Engineer: The target is a bacterial cupin domain-containing protein: MNEPVRYPALQVVDLEAEGAKVTDSYRNMVINRVNGSCLRLAVFDGNYRWHYHPKSDELFIVIEGCLALDLEGGRELHLHPWQSVTIPAMTVHRTRAIGRTVNLCFEELAAETVFVE

The starting minibinder is: LNLTTDERYDKYQAVENELFVIDQVMIGIREEARAAAYKEAGNHKLGKHSRRPLSKKEAALYKKYMAGYAGEMAVLKAMAAPLLELRAELLAMN

The predicted pose of the binder on its target:
């Protein structure tokens, strides 16, 4: 997937401002590239499909709102602003925004995704 | 497509937004079918956000409830298909 990287190296990015600019109901952007990985910024209110990544971890960070990470077995992780959590490879999960939420995700550029169902 | 880089990115984001809306409906259907399966299997204490591997009984019930949504799911998938194709095309232009 050849998604464009929004900002070049050595350019300072104001992530709060980037999130605040989004007026769409859903937006997910690759902000920066770091080696074979990237930093994404997402703005949404709603759910994402249940899935896992067979070969990669991903790091979630919230900067506005509240993000639930629902896990198999009924466990829920809730991230508030400036909280983070790593979801390791092979972990079935989904993200659920509780109101308008801005989150960052650090993950591999070529991360493989397996949707459950 | 003969689009500038900015036009291509804007179109990609619009397609993603439309797919997100379709996904919200499909996710809701799957959650409703799962909740119904849990309830009929006697596990109605599980929350609507809960997910665990389905038992054999729950899996059979889930298939039954999802079969009731087959027409709606087919329509939603048909709506998504050209958007998925367009998304793939827009990404390949980089």
């Amino acid at each position: 997937m050849n998604e464009p990287v929004r900002y070049p190296a050595l350019q300072v990015v104001d992530l709060e401002a980037e999130g605040a600019k989004v007026t769409d109901s859903y937006r997910n952007m690759v902000i920066n590239r770091v080696n074979g990985s990237c930093l994404r910024l997402a703005v949404f209110d709603g759910n994402y499909r249940w899935h896992y990544h067979p070969k990669s971890d991903e790091l979630f960070i919230v900067i506005e709102g509240c993000l639930a990470l629902d896990l198999e077995g009924g466990r829920e992780l809730h991230l508030h602003p400036w909280q983070s959590v790593t979801i390791p490879a092979m972990t079935v999960h989904r993200t659920r925004a509780i109101g308008r939420t801005v989150n960052l995700c650090f993950e591999e550029l070529a991360a493989e995704t397996v949707f459950v169902e | 497509l003969n689009l500038t880089t900015d036009e291509r990115y804007d179109k990609y984001q619009a397609v993603e937004n439309e797919l997100f809306v379709i996904d919200q409906v499909m996710i809701g259907i799957r959650e409703e079918a799962r909740a119904a399966a849990y309830k009929e299997a006697g596990n109605h204490k599980l929350g609507k956000h809960s997910r665990r591997p389905l038992s054999k009984k729950e899996a059979a019930l889930y298939k039954k409830y999802m079969a009731g949504y087959a027409g709606e799911m087919a329509v939603l998938k048909a709506m998504a298909a050209p958007l998925l194709e367009l998304r793939a095309e827009l990404l390949a232009m980089n």

Analyst: All structures and effects on binding here are computed, reflecting how a prediction model judges the interface, and none is measured.

Engineer: What happens when the binder takes asparagine 17 to tryptophan and aspartate 23 to tryptophan, both in helix 1?

Analyst: Predicted affinity falls, so the starting design remains the parent. There, Asn17 hydrogen-bonds to target Ser25 and the Tyr26 backbone, while Asp23 grazes target Arg49. The variant cannot be placed reliably on the target. Bulky rings may fit poorly here, but neither can be blamed alone.

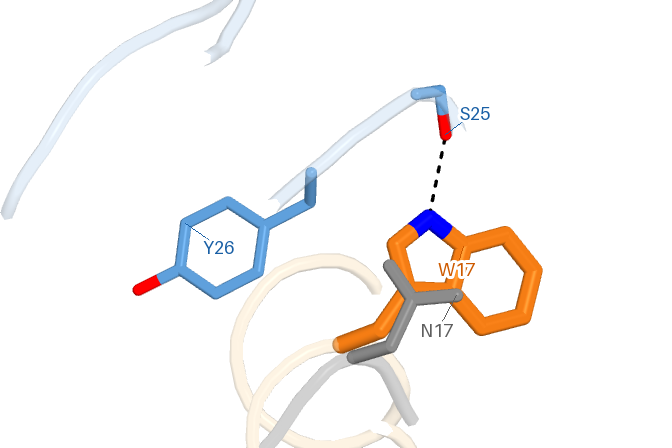
Asparagine 17 to tryptophan, with the old side chain gray, the new one orange, and target Ser25 and Tyr26 blue. These views use one predicted model apiece and draw its polar contacts as dashes; the text counts only contacts that most of the models share.

Engineer: What about glutamate 16 to phenylalanine, in the same helix?

Analyst: The calculation disfavors it. Binder Glu16 rests against target Tyr26. The ring keeps that contact and reaches target Asn28, while binder Tyr12 gains a hydrogen bond to target Glu3. These added contacts do not explain the decline.

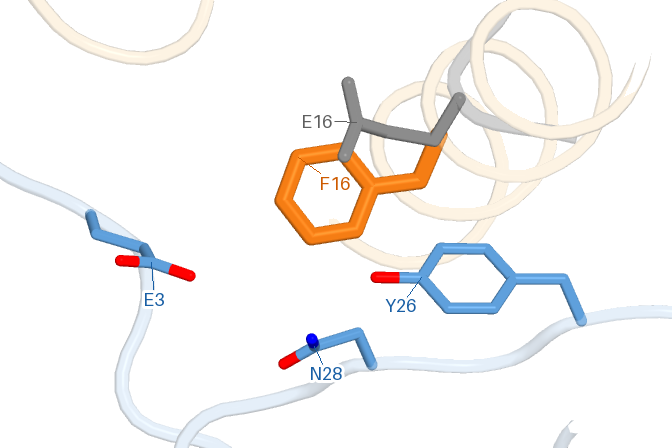
Glutamate 16 to phenylalanine, with target Glu3, Tyr26 and Asn28.

Engineer: And leucine 84 to lysine, in helix 2?

Analyst: Predicted affinity is about the same, and the parent stays. Neither side chain makes lasting contact with the target, which probably explains why the charge matters little.

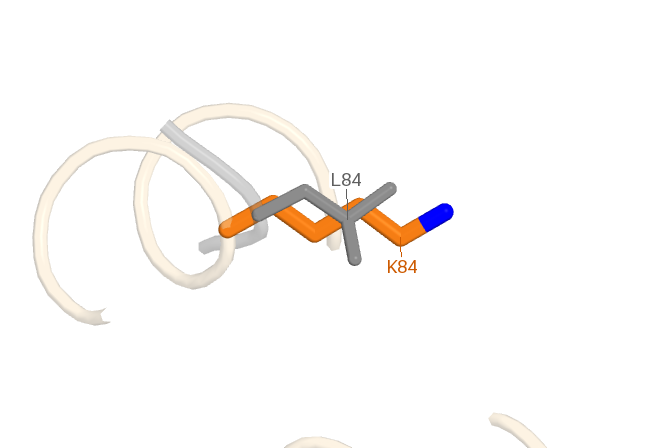
Leucine 84 to lysine, with no target residue near enough to show.

Engineer: How does arginine 34 to lysine fare with serine 50 to phenylalanine?

Analyst: The modelled interface holds level, so neither is kept. Lysine preserves the positive charge in helix 1 and the salt bridge to target Glu117. In the binder's loop, Ser50 only brushes target Gly74, whereas phenylalanine lies against both Gly73 and Gly74, without evident benefit.

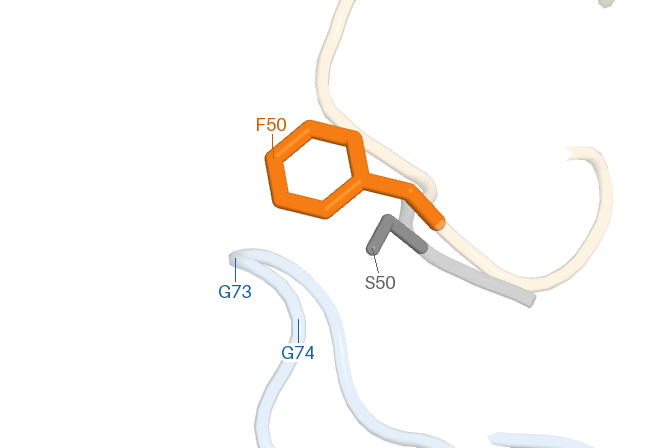
Serine 50 to phenylalanine, beside target Gly73 and Gly74.

Engineer: What does glutamate 31 to aspartate do?

Analyst: It is predicted to strengthen binding, and this design becomes the parent. Both acids form a salt bridge from helix 1 to target Arg94, though aspartate also sits near the like charge of target Glu117. The shorter side chain may fit more easily, but the contacts alone do not explain the gain.

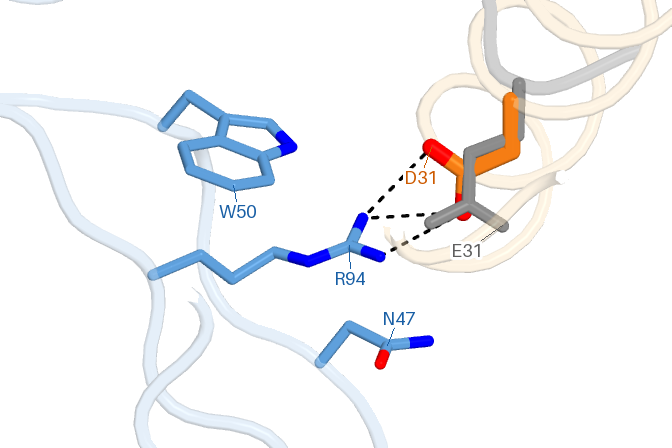
Glutamate 31 to aspartate, with target Asn47, Trp50 and Arg94.

Engineer: On that parent, what about valine 21 to isoleucine?

Analyst: Predicted affinity hardly moves, and valine stays. This helix 1 position has no stable target contact in the parent, and the extra carbon only just reaches target Ser25.

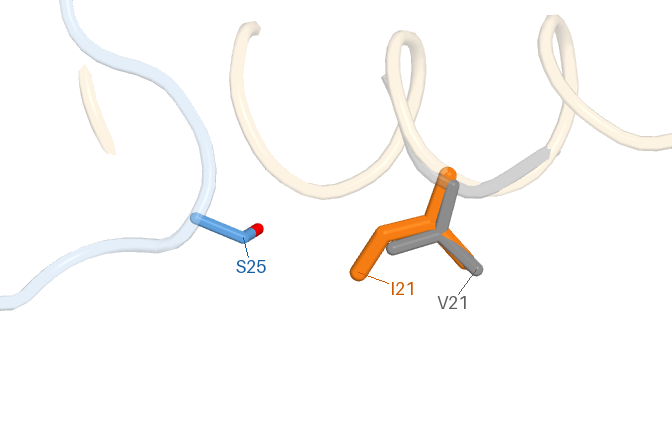
Valine 21 to isoleucine, near target Ser25.

Engineer: Suppose glutamine 13 to aspartate comes with methionine 66 to lysine.

Analyst: The modelled interface improves, and both are carried forward. In helix 1, Gln13 hydrogen-bonds to target Arg27, whereas aspartate forms salt bridges with both Arg27 and Arg6. In helix 2, Lys66 pairs with target Glu117, where methionine has no steady partner.

Target Glu117 also gains hydrogen bonds from binder Tyr62 and Arg51, loses its bridge to binder Arg34, and is no longer close to binder Asp31. Both substitutions complement a target charge, so either or both could be responsible.

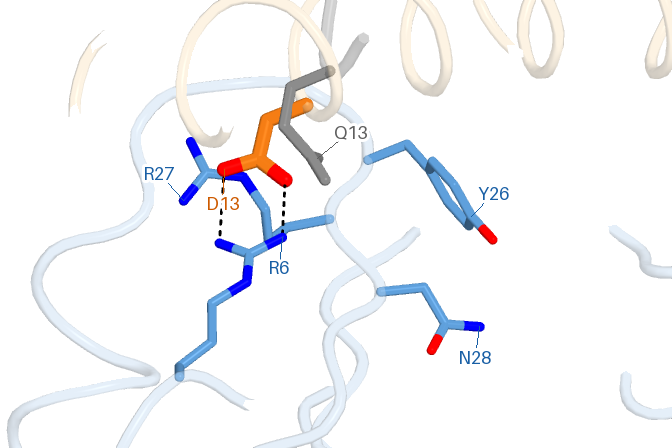
Glutamine 13 to aspartate, with target Arg6, Tyr26, Arg27 and Asn28.

Engineer: What follows from lysine 48 to histidine with lysine 66 to methionine?

Analyst: Predicted affinity decreases, so both lysines stay. Binder loop position 48 only skims target Arg94 with either side chain, while Met66 gives up the salt bridge to target Glu117. That loss is the likelier cause, although this design does not isolate it.

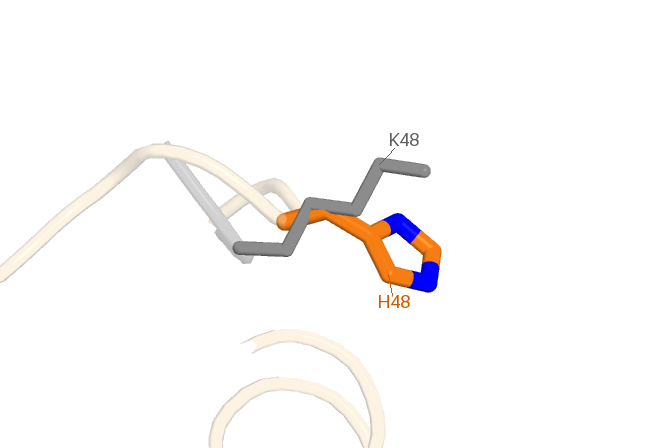
Lysine 48 to histidine, with no target residue close enough to draw.

Engineer: And tyrosine 9 to glutamine, early in helix 1?

Analyst: The calculation has no clear preference, and tyrosine is retained. Glutamine still lies against target Pro4 and Arg6 but loses the hydrogen bond to the Val5 backbone. Binder Arg8 and Tyr12 gain contact with target Pro4, which may compensate.

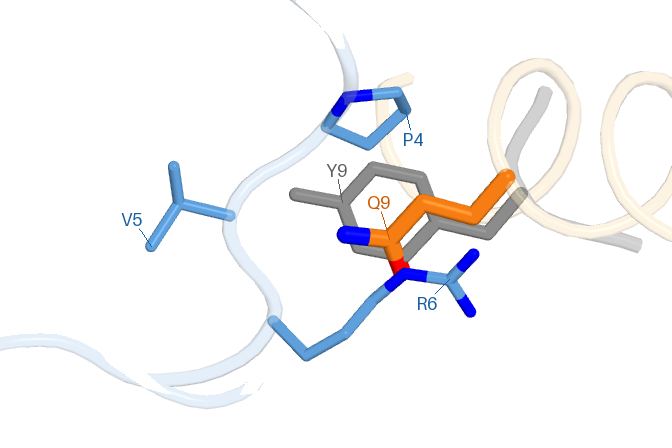
Tyrosine 9 to glutamine, with target Pro4, Val5 and Arg6.

Engineer: How about glutamate 16 to tyrosine plus phenylalanine 20 to tryptophan?

Analyst: The pair is predicted to weaken binding. Tyr16 adds contact with target Asn28, and Trp20 extends from helix 1 beyond target Tyr26 and Phe44 to Gly46, Asn47 and Tyr48. However, binder His49 loses its hydrogen bond to target Arg94, and binder Arg51 lets go of target Glu117. Binder Asp31 and Arg34 also end up near like charges. The larger rings may shift the binder at the expense of its loop.

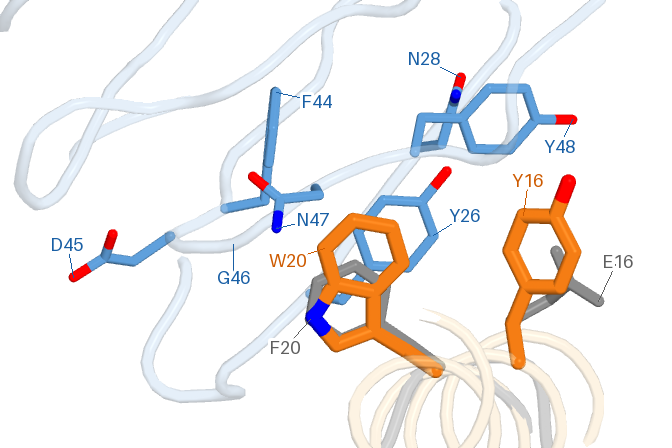
Phenylalanine 20 to tryptophan and glutamate 16 to tyrosine, with target residues including Tyr26, Asn28, Phe44 and Tyr48.

Engineer: What about isoleucine 27 to phenylalanine on its own?

Analyst: Predicted affinity falls sharply. Either side chain sits in helix 1 against target Asn47, Tyr48 and Arg49. Among the shifts elsewhere, binder Arg51 loses packing with target Glu117 and gains it with Glu72. The contacts do not account for so large a drop, though the site may suit a compact, branched side chain better than a broad ring.

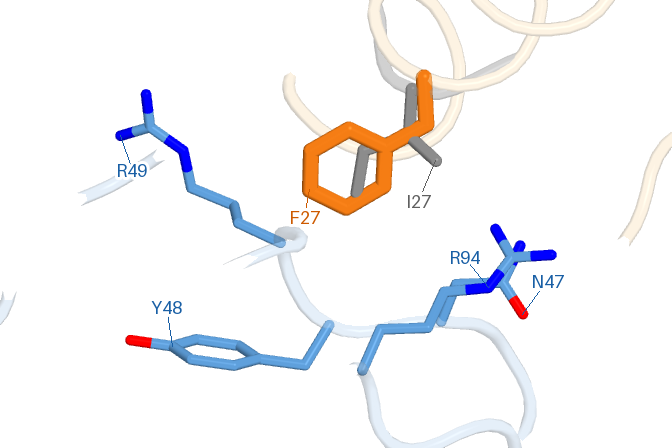
Isoleucine 27 to phenylalanine, with target Asn47, Tyr48, Arg49 and Arg94.

Engineer: What comes of aspartate 13 to threonine with asparagine 17 to aspartate?

Analyst: The modelled interface deteriorates. Threonine still touches target Arg27 but, being neutral, loses the salt bridges to it and to Arg6. Binder Asp17 keeps hydrogen bonds to target Ser25 and Tyr26, while binder Arg51 and Tyr62 lose theirs to target Glu117. The missing charge at position 13 is a plausible cause, but Asp17 may contribute.

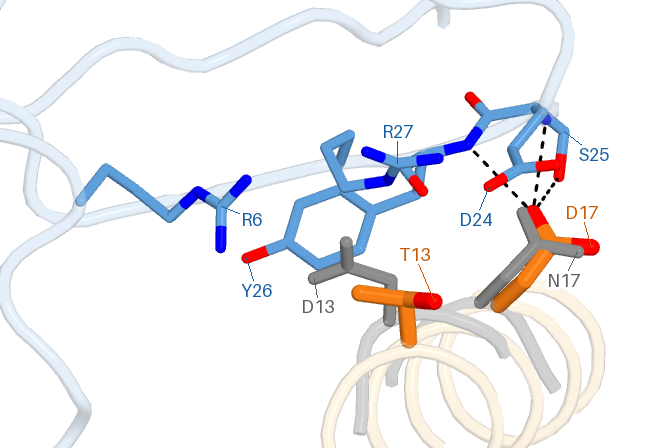
Asparagine 17 to aspartate and aspartate 13 to threonine, with target Arg6, Asp24, Ser25, Tyr26 and Arg27.

Engineer: And aspartate 23 to serine together with arginine 51 to glutamate?

Analyst: That design is strongly disfavored by the calculation. In the parent's loop, Arg51 lies against target Trp50, Val116 and Glu117 and forms a salt bridge with Glu72. Glutamate keeps only the contact with target Trp50 and a backbone hydrogen bond to Gly73. An acid is probably unwelcome near target Glu72 and Glu117. Binder Ser23 also loses a glancing contact with target Arg49, so the blame may be shared.

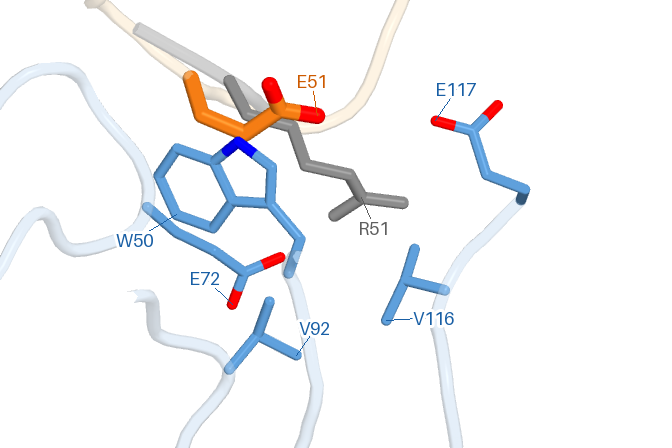
Arginine 51 to glutamate, with target Trp50, Glu72, Val92, Val116 and Glu117.

Engineer: How do phenylalanine 20 to leucine and leucine 91 to asparagine do?

Analyst: Predicted affinity decreases steeply, and the model finds no dependable arrangement for the complex. In the parent, Phe20 nestles against target Tyr26 and Phe44, and Leu91 in helix 2 touches target Glu3. Losing the packing between aromatic rings could be costly, but its effect cannot be separated from that of polar Asn91 on the binder.

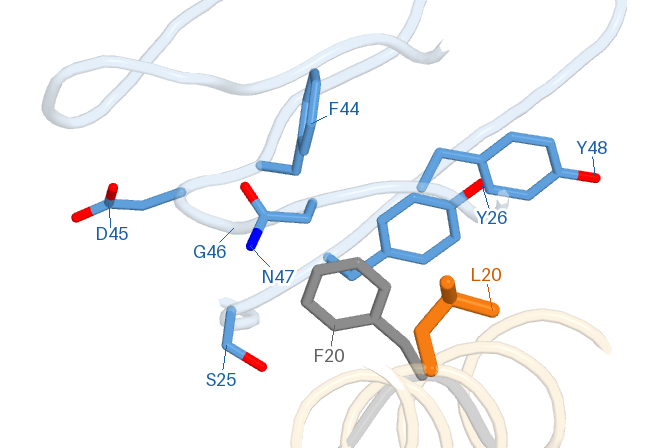
Phenylalanine 20 to leucine, with target residues including Tyr26, Phe44 and Gly46.

Engineer: What does tyrosine 9 to phenylalanine change?

Analyst: Predicted affinity is essentially unchanged, and the parent stands. The ring still meets target Pro4 and Arg6, but without the hydroxyl it cannot hydrogen-bond to the Val5 backbone. As with glutamine, that bond seems dispensable while the packing remains.

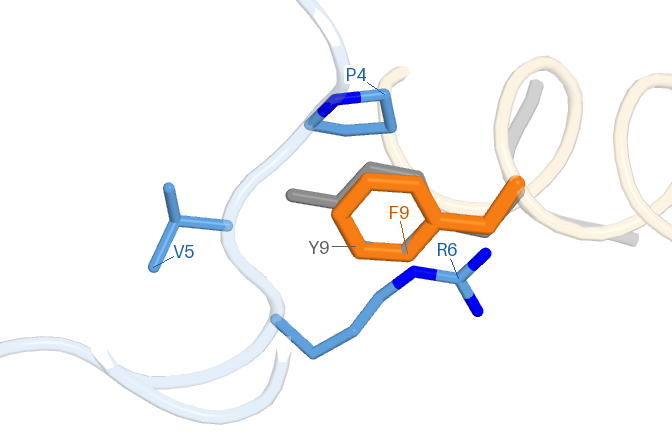
Tyrosine 9 to phenylalanine, beside target Pro4, Val5 and Arg6.

Engineer: What about arginine 8 to tryptophan with valine 25 to proline, both in helix 1?

Analyst: Predicted affinity rises, making this design the parent. Arg8 hydrogen-bonds to the backbone of target Asn2, whereas tryptophan settles against target Pro4, and aromatic faces generally pair well with proline rings. Binder Phe20 gains contact with target Gly46, and binder Asn94 bonds to the target's Asn2 backbone. Binder Asn17 loses a hydrogen bond to target Ser25 but now touches Asp24.

Position 25 has no persistent target contact either way. Still, proline can bend a helix, so the gain cannot be assigned to tryptophan alone.

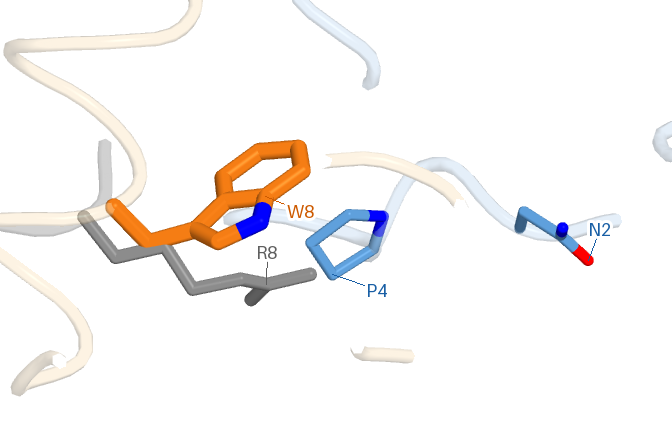
Arginine 8 to tryptophan, with target Asn2 and Pro4.

Engineer: And from there, tryptophan 8 to alanine?

Analyst: It is predicted to weaken binding, so tryptophan stays. Alanine loses the contact with target Pro4, as does binder Asn94. With Pro25 unchanged in the binder, this supports a contribution from the large ring, while leaving the proline's role open.

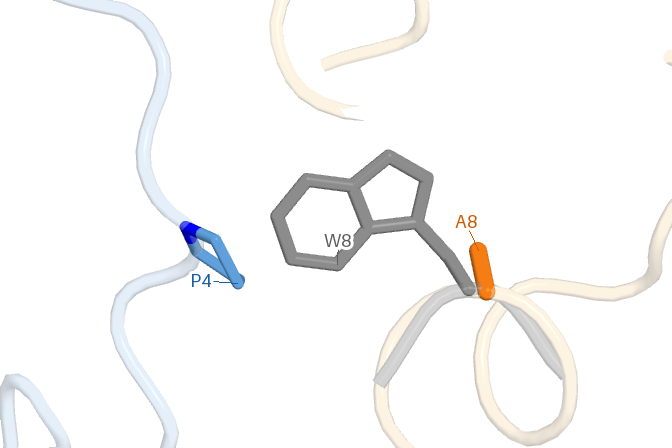
Tryptophan 8 to alanine, near target Pro4.

Engineer: How does aspartate 31 to histidine fare with arginine 51 to methionine?

Analyst: The calculation rates it about level with the parent, and neither is adopted. His31 loses the salt bridge to target Arg94. Met51 loses target Glu72 and Glu117 but keeps the packing against Trp50 and Val116 and the backbone bond to Gly73. This suggests that reach and packing matter more than positive charge at position 51, and that the bridge from position 31 is not essential, although the substitutions could offset each other.

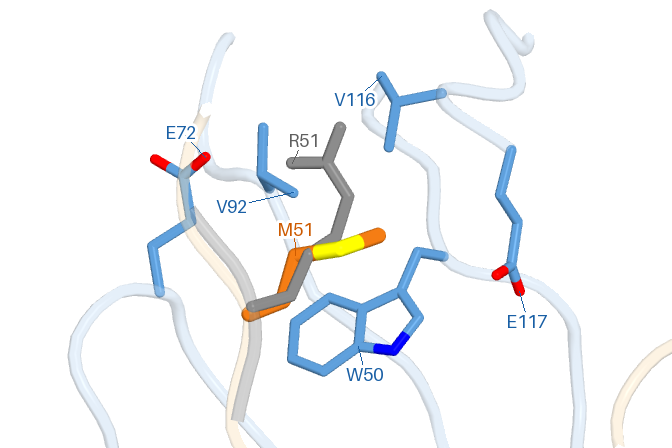
Arginine 51 to methionine, with target Trp50, Glu72, Val92, Val116 and Glu117.

Engineer: Which design is best overall?

Analyst: The one combining arginine 8 to tryptophan, glutamine 13 to aspartate, valine 25 to proline, glutamate 31 to aspartate and methionine 66 to lysine. The calculation strongly favors it over the start and models its interface with confidence. Its sequence is: LNLTTDEWYDKYDAVENELFVIDQPMIGIRDEARAAAYKEAGNHKLGKHSRRPLSKKEAALYKKYKAGYAGEMAVLKAMAAPLLELRAELLAMN

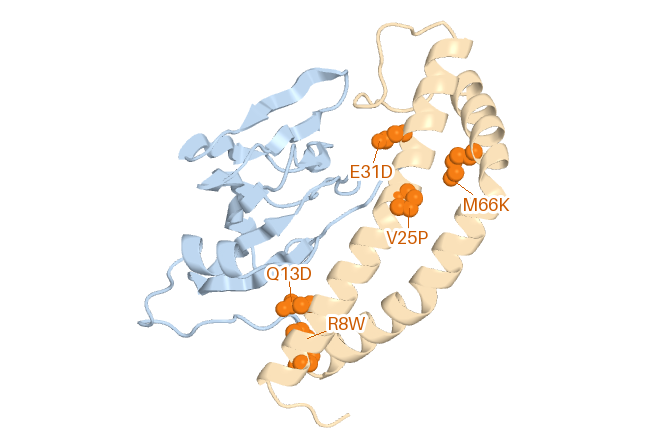
The whole final complex, with the target pale blue, the binder pale orange, and side chains that differ from the start as orange spheres.

Engineer: So what does this target want from a binder?

Analyst: Along helix 1, the predictions favor well-fitted hydrophobic side chains: Trp8 against target Pro4, Phe20 against target Tyr26 and Phe44, and Ile27 against target Asn47 to Arg49. They also favor designs with complementary charges, placing Asp13 by target Arg6 and Arg27 and including Lys66, although its bridge to target Glu117 is not evident in the final model. Aspartate is preferred to glutamate at binder position 31, and Asn17 supplies hydrogen bonds to the target backbone. In the loop, position 51 appears to suit a long side chain, positive or neutral, against target Trp50 and Val116.

Binder positions 9, 21, 34, 50 and 84 tolerate the substitutions tried. The predictions argue against phenylalanine at 16 or 27 and alanine at 8. From paired substitutions, and so less certainly, they also discourage an acid at 51, losing the charge at 13 or 66, tryptophans at 17 and 23, and replacing Phe20.